# A nanobody against a bacterial BON domain-containing protein

The surface covered by this nanobody consisted of a short loop and parts of two helices on a BON domain-containing protein from Actinomycetes.

Target sequence: MRAGTFELVVSTVLSPALVAAFDGFTVSRIDSGRTYLVGWVDDQARLNGLLELMADLTIELVSVNRIPDVSMSD

Starting nanobody: QVQLQESGGGLVQPGGSLRLSCAASGFTLSTGIASWVRQAPGEGREWVSSIFFKIDSSYYADSVKGRFTIARDNVKNTLYLLMDSLKSDDTAVYYCAKGDSYNGDLGDPDYWGQGTQVTVSS

The predicted pose of the binder on its target:
């Protein structure tokens, strides 16, 4: 897997403690009871670790998307 | 019977250290999330630190990173907060809290202690 910026969307509003568990991710927005997290993922192992984290904490994942590096372009 | 009881608070000078304890009964510190939360006079509650038992990982608010350490003792079924380099801004009532990771409402703890007062004054 190529490194890049990812968006994780989860189906609950995360507390500060839970946001802190997603090391390297920040909340981009909270909308309709969902939390949108954005962060850098170095490799597949890190992504798998995030999926395991969500499963271990019973956090329902809505989507995982790679964000293009050209988000500032017109 | 699920109970959390904090102890170890007190008056300390800036730069000092304290060790807070939270004795748990009616459950074990092996699942879910345990947290320390503080409330200064006239302010809302502020998250300080949490330990996620299943992944054995600990996390801290930026305001306390590098100065506070959360820990547990499974034999005594006790959660600790080791507080170093205390500042006047750390003055608050400190609560321990426990949440079940199985409920999906992971930032809203199911159980709270009564709190212990920490006062940092020159």
């Amino acid at each position: 897997m190529r490194a890049g910026t990812f968006e994780l969307v989860v189906s609950t509003v995360l507390s500060p403690a839970l946001v802190a568990a997603f090391d390297g991710f920040t909340v981009s927005r909270i909308d309709s009871g969902r939390t949108y997290l954005v962060g850098w993922v170095d490799d597949q192992a890190r992504l798998n670790g995030l999926l395991e984290l969500m499963a271990d904490l019973t956090i329902e994942l809505v989507s995982v998307n790679r964000i293009p590096d050209v988000s500032m372009s017109d | 019977q699920v109970q959390l009881q904090e102890s170890g608070g007190g008056l300390v000078q800036p730069g000092g250290s304290l060790r807070l304890s939270c004795a748990a009964s009616g459950f074990t510190l092996s699942t879910g999330i345990a947290s320390w939360v503080r409330q200064a006079p006239g302010e809302g509650r502020e998250w300080v630190s949490s330990i996620f038992f299943k992944i054995d990982s600990s996390y801290y608010a930026d305001s306390v990173k590098g100065r506070f350490t959360i820990a547990r003792d499974n034999v005594k079924n006790t959660l600790y907060l080791l507080m170093d380099s205390l500042k006047s801004d750390d003055t608050a009532v400190y609560y321990c809290a426990k949440g079940d990771s199985y409920n999906g409402d992971l930032g809203d703890p199911d159980y709270w202690g009564q709190g212990t007062q920490v006062t940092v004054s020159s």

On the target, the loop supplied T12, V13, L14 and S15. The helix after it contributed P16, A17, L18, A20 and A21, and a second helix added L53, D56 and L57. Numbering runs sequentially along each chain, with no antibody scheme applied.

The structures and binding changes described here were predicted by computation, not observed in experiments. Each candidate was made by mutating the best nanobody so far, its parent, and was judged against it. The starting design could not be placed reliably on the target.

## 1. Position 50

The variant with S to L at position 50, in CDR2, was predicted to bind worse. Neither it nor the parent had a trustworthy pose, so no contact explained the loss.

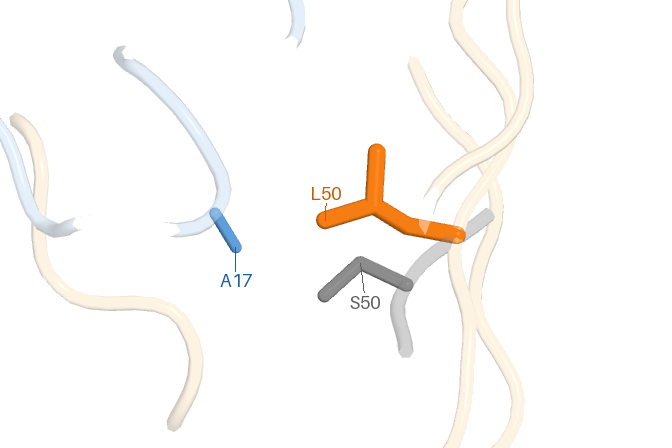
S to L at position 50 near target A17, with the old side chain gray, the new one orange and target residues blue. The close-ups each come from a single predicted structure, whose polar contacts are dashed; some don't hold up in repeat predictions, and the text doesn't count them.

## 2. Position 52

With F to V at position 52, also in CDR2, the nanobody was expected to bind more loosely. Valine offers less nonpolar surface than phenylalanine, but with the placement still uncertain, that explanation was only a guess.

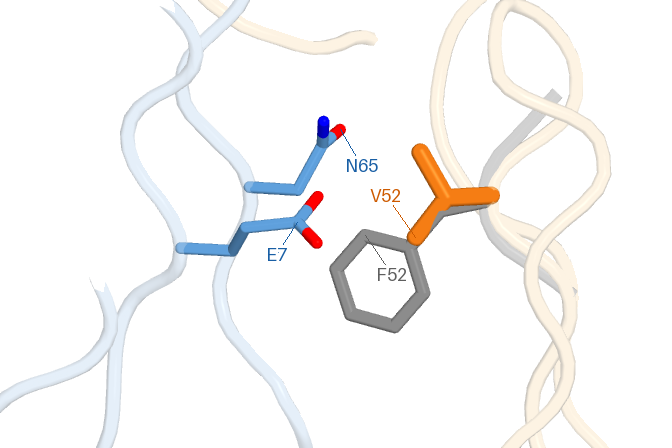
F to V at position 52 with target E7 and N65, the old binder laid onto the new pose.

## 3. Positions 101 and 102

Next came S to G at position 101 and Y to T at position 102, and modelled binding dropped. The complex remained poorly defined, and the effects of these CDR3 mutations could not be separated.

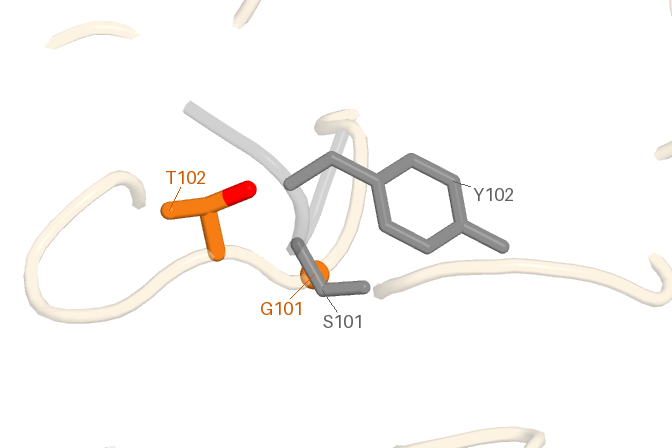
S to G at position 101 and Y to T at position 102, the old binder laid onto the new pose.

## 4. Position 99

G to S at position 99 was predicted to strengthen binding, and this candidate became the parent. The nanobody now had a credible pose, although its S99 made no consistent contact with the target. Serine permits fewer backbone conformations than glycine, so it may have helped organize CDR3.

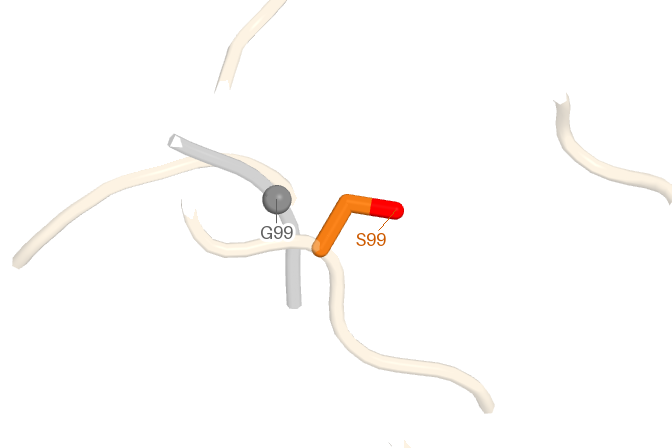
G to S at position 99, with no target residue near enough to draw.

## 5. Positions 101 and 104

S to D at position 101 with G to A at position 104 gave tighter predicted binding, and both were kept. Position 101 still had no lasting contact, and A104 only grazed target S15, as the glycine had.

The gains lay elsewhere. Binder I55 now packed against target L57, while binder N103 rested on target L14 and hydrogen-bonded to the V13 backbone. The pair may have adjusted how the loops sat.

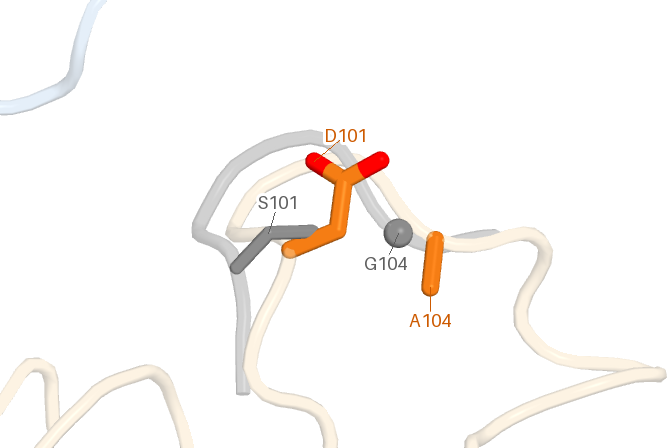
G to A at position 104 and S to D at position 101.

## 6. Positions 58 and 109

Carrying S to A at position 58 and P to Y at position 109, the nanobody was computed to bind better and became the parent. Neither position engaged the target steadily before or after. Binder N103, however, gained a hydrogen bond to target S15, suggesting an indirect effect of one or both mutations.

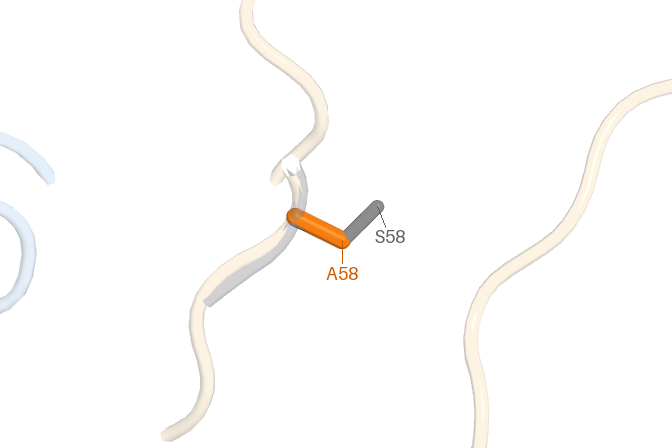
S to A at position 58, with no target residue in range.

## 7. Position 54

The variant with K to R at position 54 was predicted to bind worse and was dropped. Both side chains lay against target D56 from CDR2, and both offer that acid a positive charge. The contacts did not account for the difference.

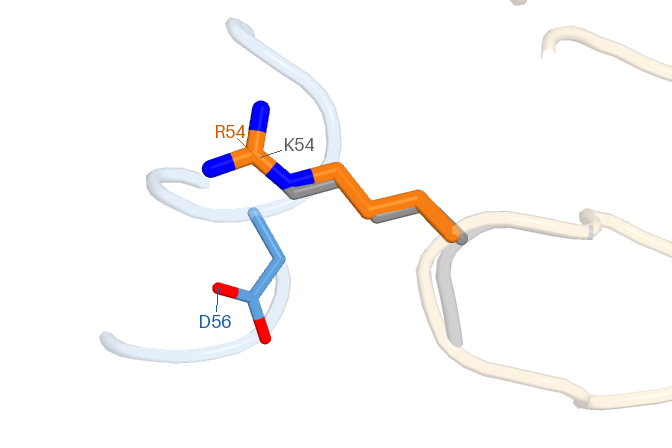
K to R at position 54 beside target D56.

## 8. Positions 54 and 104

With K to R at position 54 and A to G at position 104, expected binding was far looser. Binder K54 had leaned on target D56 and binder A104 had brushed target S15, but the variant had no dependable placement. Arginine alone had preserved a pose in the same parent, so the further damage pointed to glycine, perhaps through a more flexible CDR3.

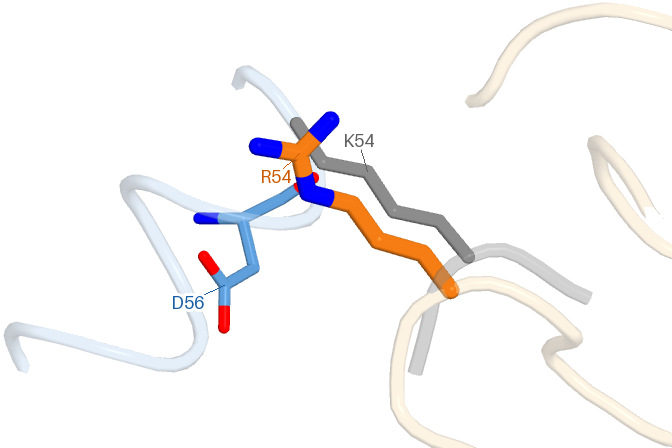
K to R at position 54, drawn with target D56.

## 9. Positions 102 and 106

Y to L at position 102 was tried with L to V at position 106, and modelled binding rose. Both were carried forward. Binder L102 packed against target L57 as the tyrosine had, so that contact did not need an aromatic ring. Position 106 remained without a steady partner, while binder D105 gained packing against target S15 and P16. Either mutation could have been responsible.

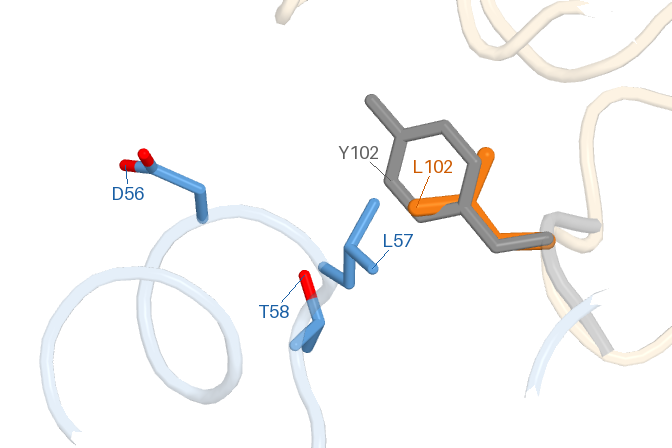
Y to L at position 102 with target D56, L57 and T58.

## 10. Positions 52 and 54

F to K at position 52 with K to R at position 54 was predicted to weaken binding greatly. In the parent, F52 bridged target A17, L18 and L57, and K54 by now only skimmed target D56. The variant could not be placed with confidence. Burying a charge among those nonpolar residues would probably be costly, though the arginine may have shared the blame.

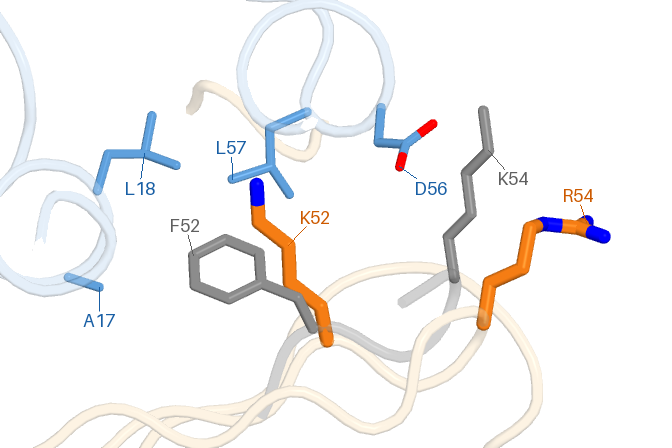
F to K at position 52 and K to R at position 54, laid onto the earlier pose, with target A17, L18, D56 and L57.

## 11. Position 54

K to Y at position 54 gave looser predicted binding than the parent. Tyrosine, like lysine, made only glancing contact with target D56. Losing the positive charge might have mattered, but charge alone could not explain why arginine had also fared worse.

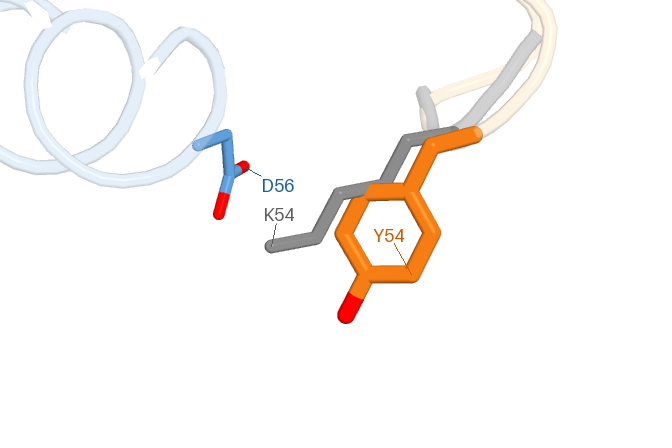
K to Y at position 54 beside target D56.

## 12. Positions 52, 102 and 103

Carrying F to L at position 52, L to V at position 102 and N to Y at position 103, the nanobody was computed to bind far worse. Its L52 kept target L57 but lost A17 and L18. The shorter V102 gave up target L57 and merely brushed S15 and L18.

Binder Y103 packed against target T12, L18 and I59 and hydrogen-bonded to the T58 backbone, while binder K54 gained a hydrogen bond to the backbone of target D56. These additions apparently did not repay the lost packing and the loss of the asparagine's hydrogen bonds to target V13 and S15.

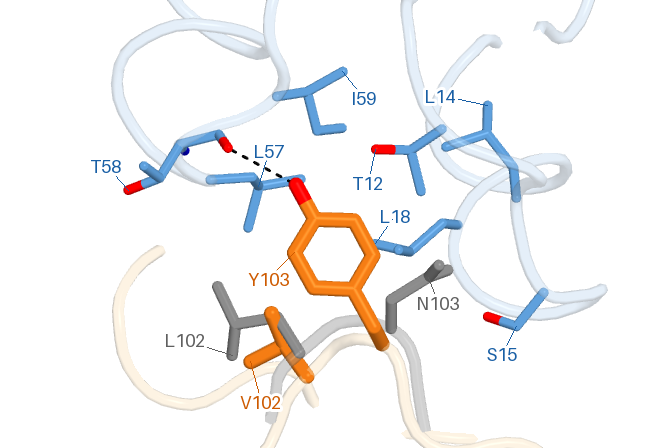
N to Y at position 103 and L to V at position 102 among target T12, L14, S15, L18, L57, T58 and I59.

## 13. Positions 52, 55 and 59

The variant with F to L at position 52, I to Y at position 55 and Y to W at position 59 was predicted to bind far worse. Its L52 met target D56 and L57 but no longer A17 or L18, and its Y55 kept target D56 while losing L57.

Binder W59 retained target A20 and A21, adding L57 and a hydrogen bond to the A17 backbone, and binder K65 formed a salt bridge with target D23. Yet binder W47 and D105 both came off target P16, suggesting that the reshaped CDR2 had shifted the whole fit.

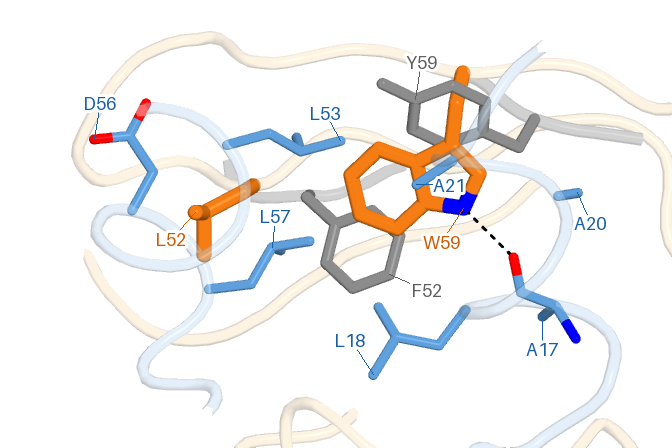
Y to W at position 59 and F to L at position 52 with target A17, L18, A20, A21, L53, D56 and L57.

## 14. Positions 33 and 52

With I to T at position 33 and F to L at position 52, expected binding was much looser. In CDR1, threonine lost the isoleucine's faint contact with target A17, and binder L52 held only target L18. Binder D105 also left target S15. Binder K54 gained a hydrogen bond to the target's D56 backbone and binder N103 reached target L14, but again leucine did not span both helices, a plausible part of the loss.

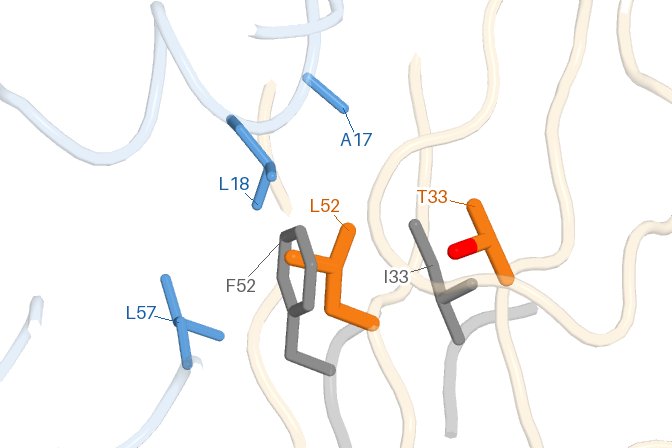
F to L at position 52 and I to T at position 33 with target A17, L18 and L57.

## 15. Positions 50 and 102

S to Y at position 50 was tried with L to F at position 102, and modelled binding fell sharply. The parent's S50 had just reached target A17 and its L102 had rested on target L57, whereas the variant had no reliable pose. Position 102 had accommodated tyrosine earlier, so crowding at position 50 seemed the likelier cause, although this pair could not establish it.

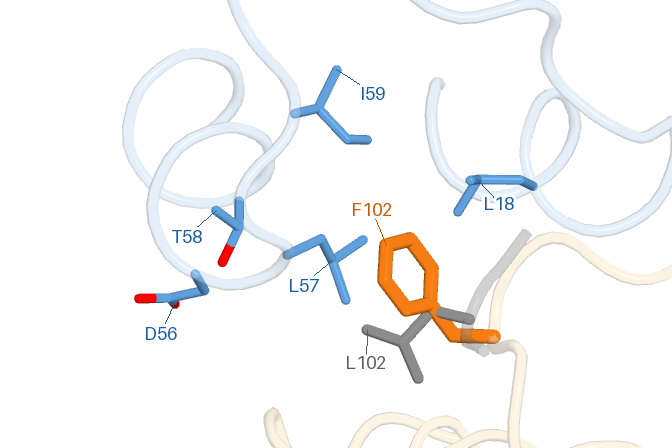
L to F at position 102 with target L18, D56, L57, T58 and I59.

## 16. Positions 57, 105 and 107

S to K at position 57, D to G at position 105 and G to D at position 107 were together predicted to strengthen binding, and all were kept. Binder positions 57 and 107 had no persistent target contact before or after. G105 only grazed target S15, where the aspartate had packed against S15 and P16. The contacts left this improvement unexplained.

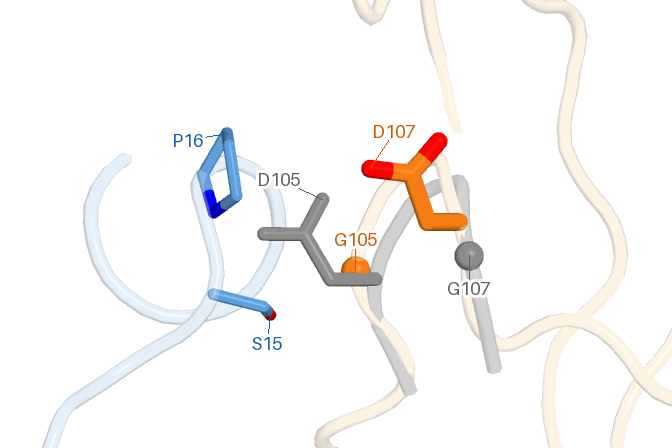
D to G at position 105 and G to D at position 107 with target S15 and P16.

## What the predictions favor

Candidate 16 was the best design, with a confidently modelled interface and far better predicted binding than the start. It carried the new residues K57, A58, S99, D101, L102, A104, G105, V106, D107 and Y109.

Final nanobody: QVQLQESGGGLVQPGGSLRLSCAASGFTLSTGIASWVRQAPGEGREWVSSIFFKIDKAYYADSVKGRFTIARDNVKNTLYLLMDSLKSDDTAVYYCAKSDDLNAGVDDYDYWGQGTQVTVSS

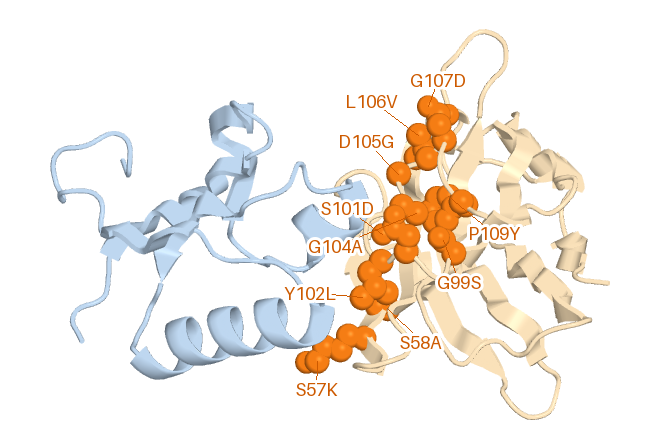
The final complex, with the target pale blue, the binder pale orange and side chains that differ from the start as orange spheres.

The predictions favor nonpolar packing over the target's helices and hydrogen bonds along its loop. Binder F52 supplies an aromatic bridge across target A17, L18 and L57. Two more rings cover the first helix: framework W47 on target P16, A17 and A20, and CDR2 Y59 on target A20 and A21. Aliphatic side chains suit the second helix, with binder I55 and L102 on target L57 and I55 also against D56. At binder position 103, a compact amide suits the loop, bonding to the backbone of target V13 and S15 and to the S15 side chain while packing against L14 and L18.

Around these contacts, the predictions favor a binder with serine at 50, lysine at 54, and serine and alanine rather than glycine at 99 and 104. They argue against bulk at 50, a smaller or charged residue at 52, and tyrosine at 55 or 103, though much of that evidence came from combined mutations. Residues with little direct contact are worth varying, provided the bridge between the helices and the hydrogen bonds to the loop survive.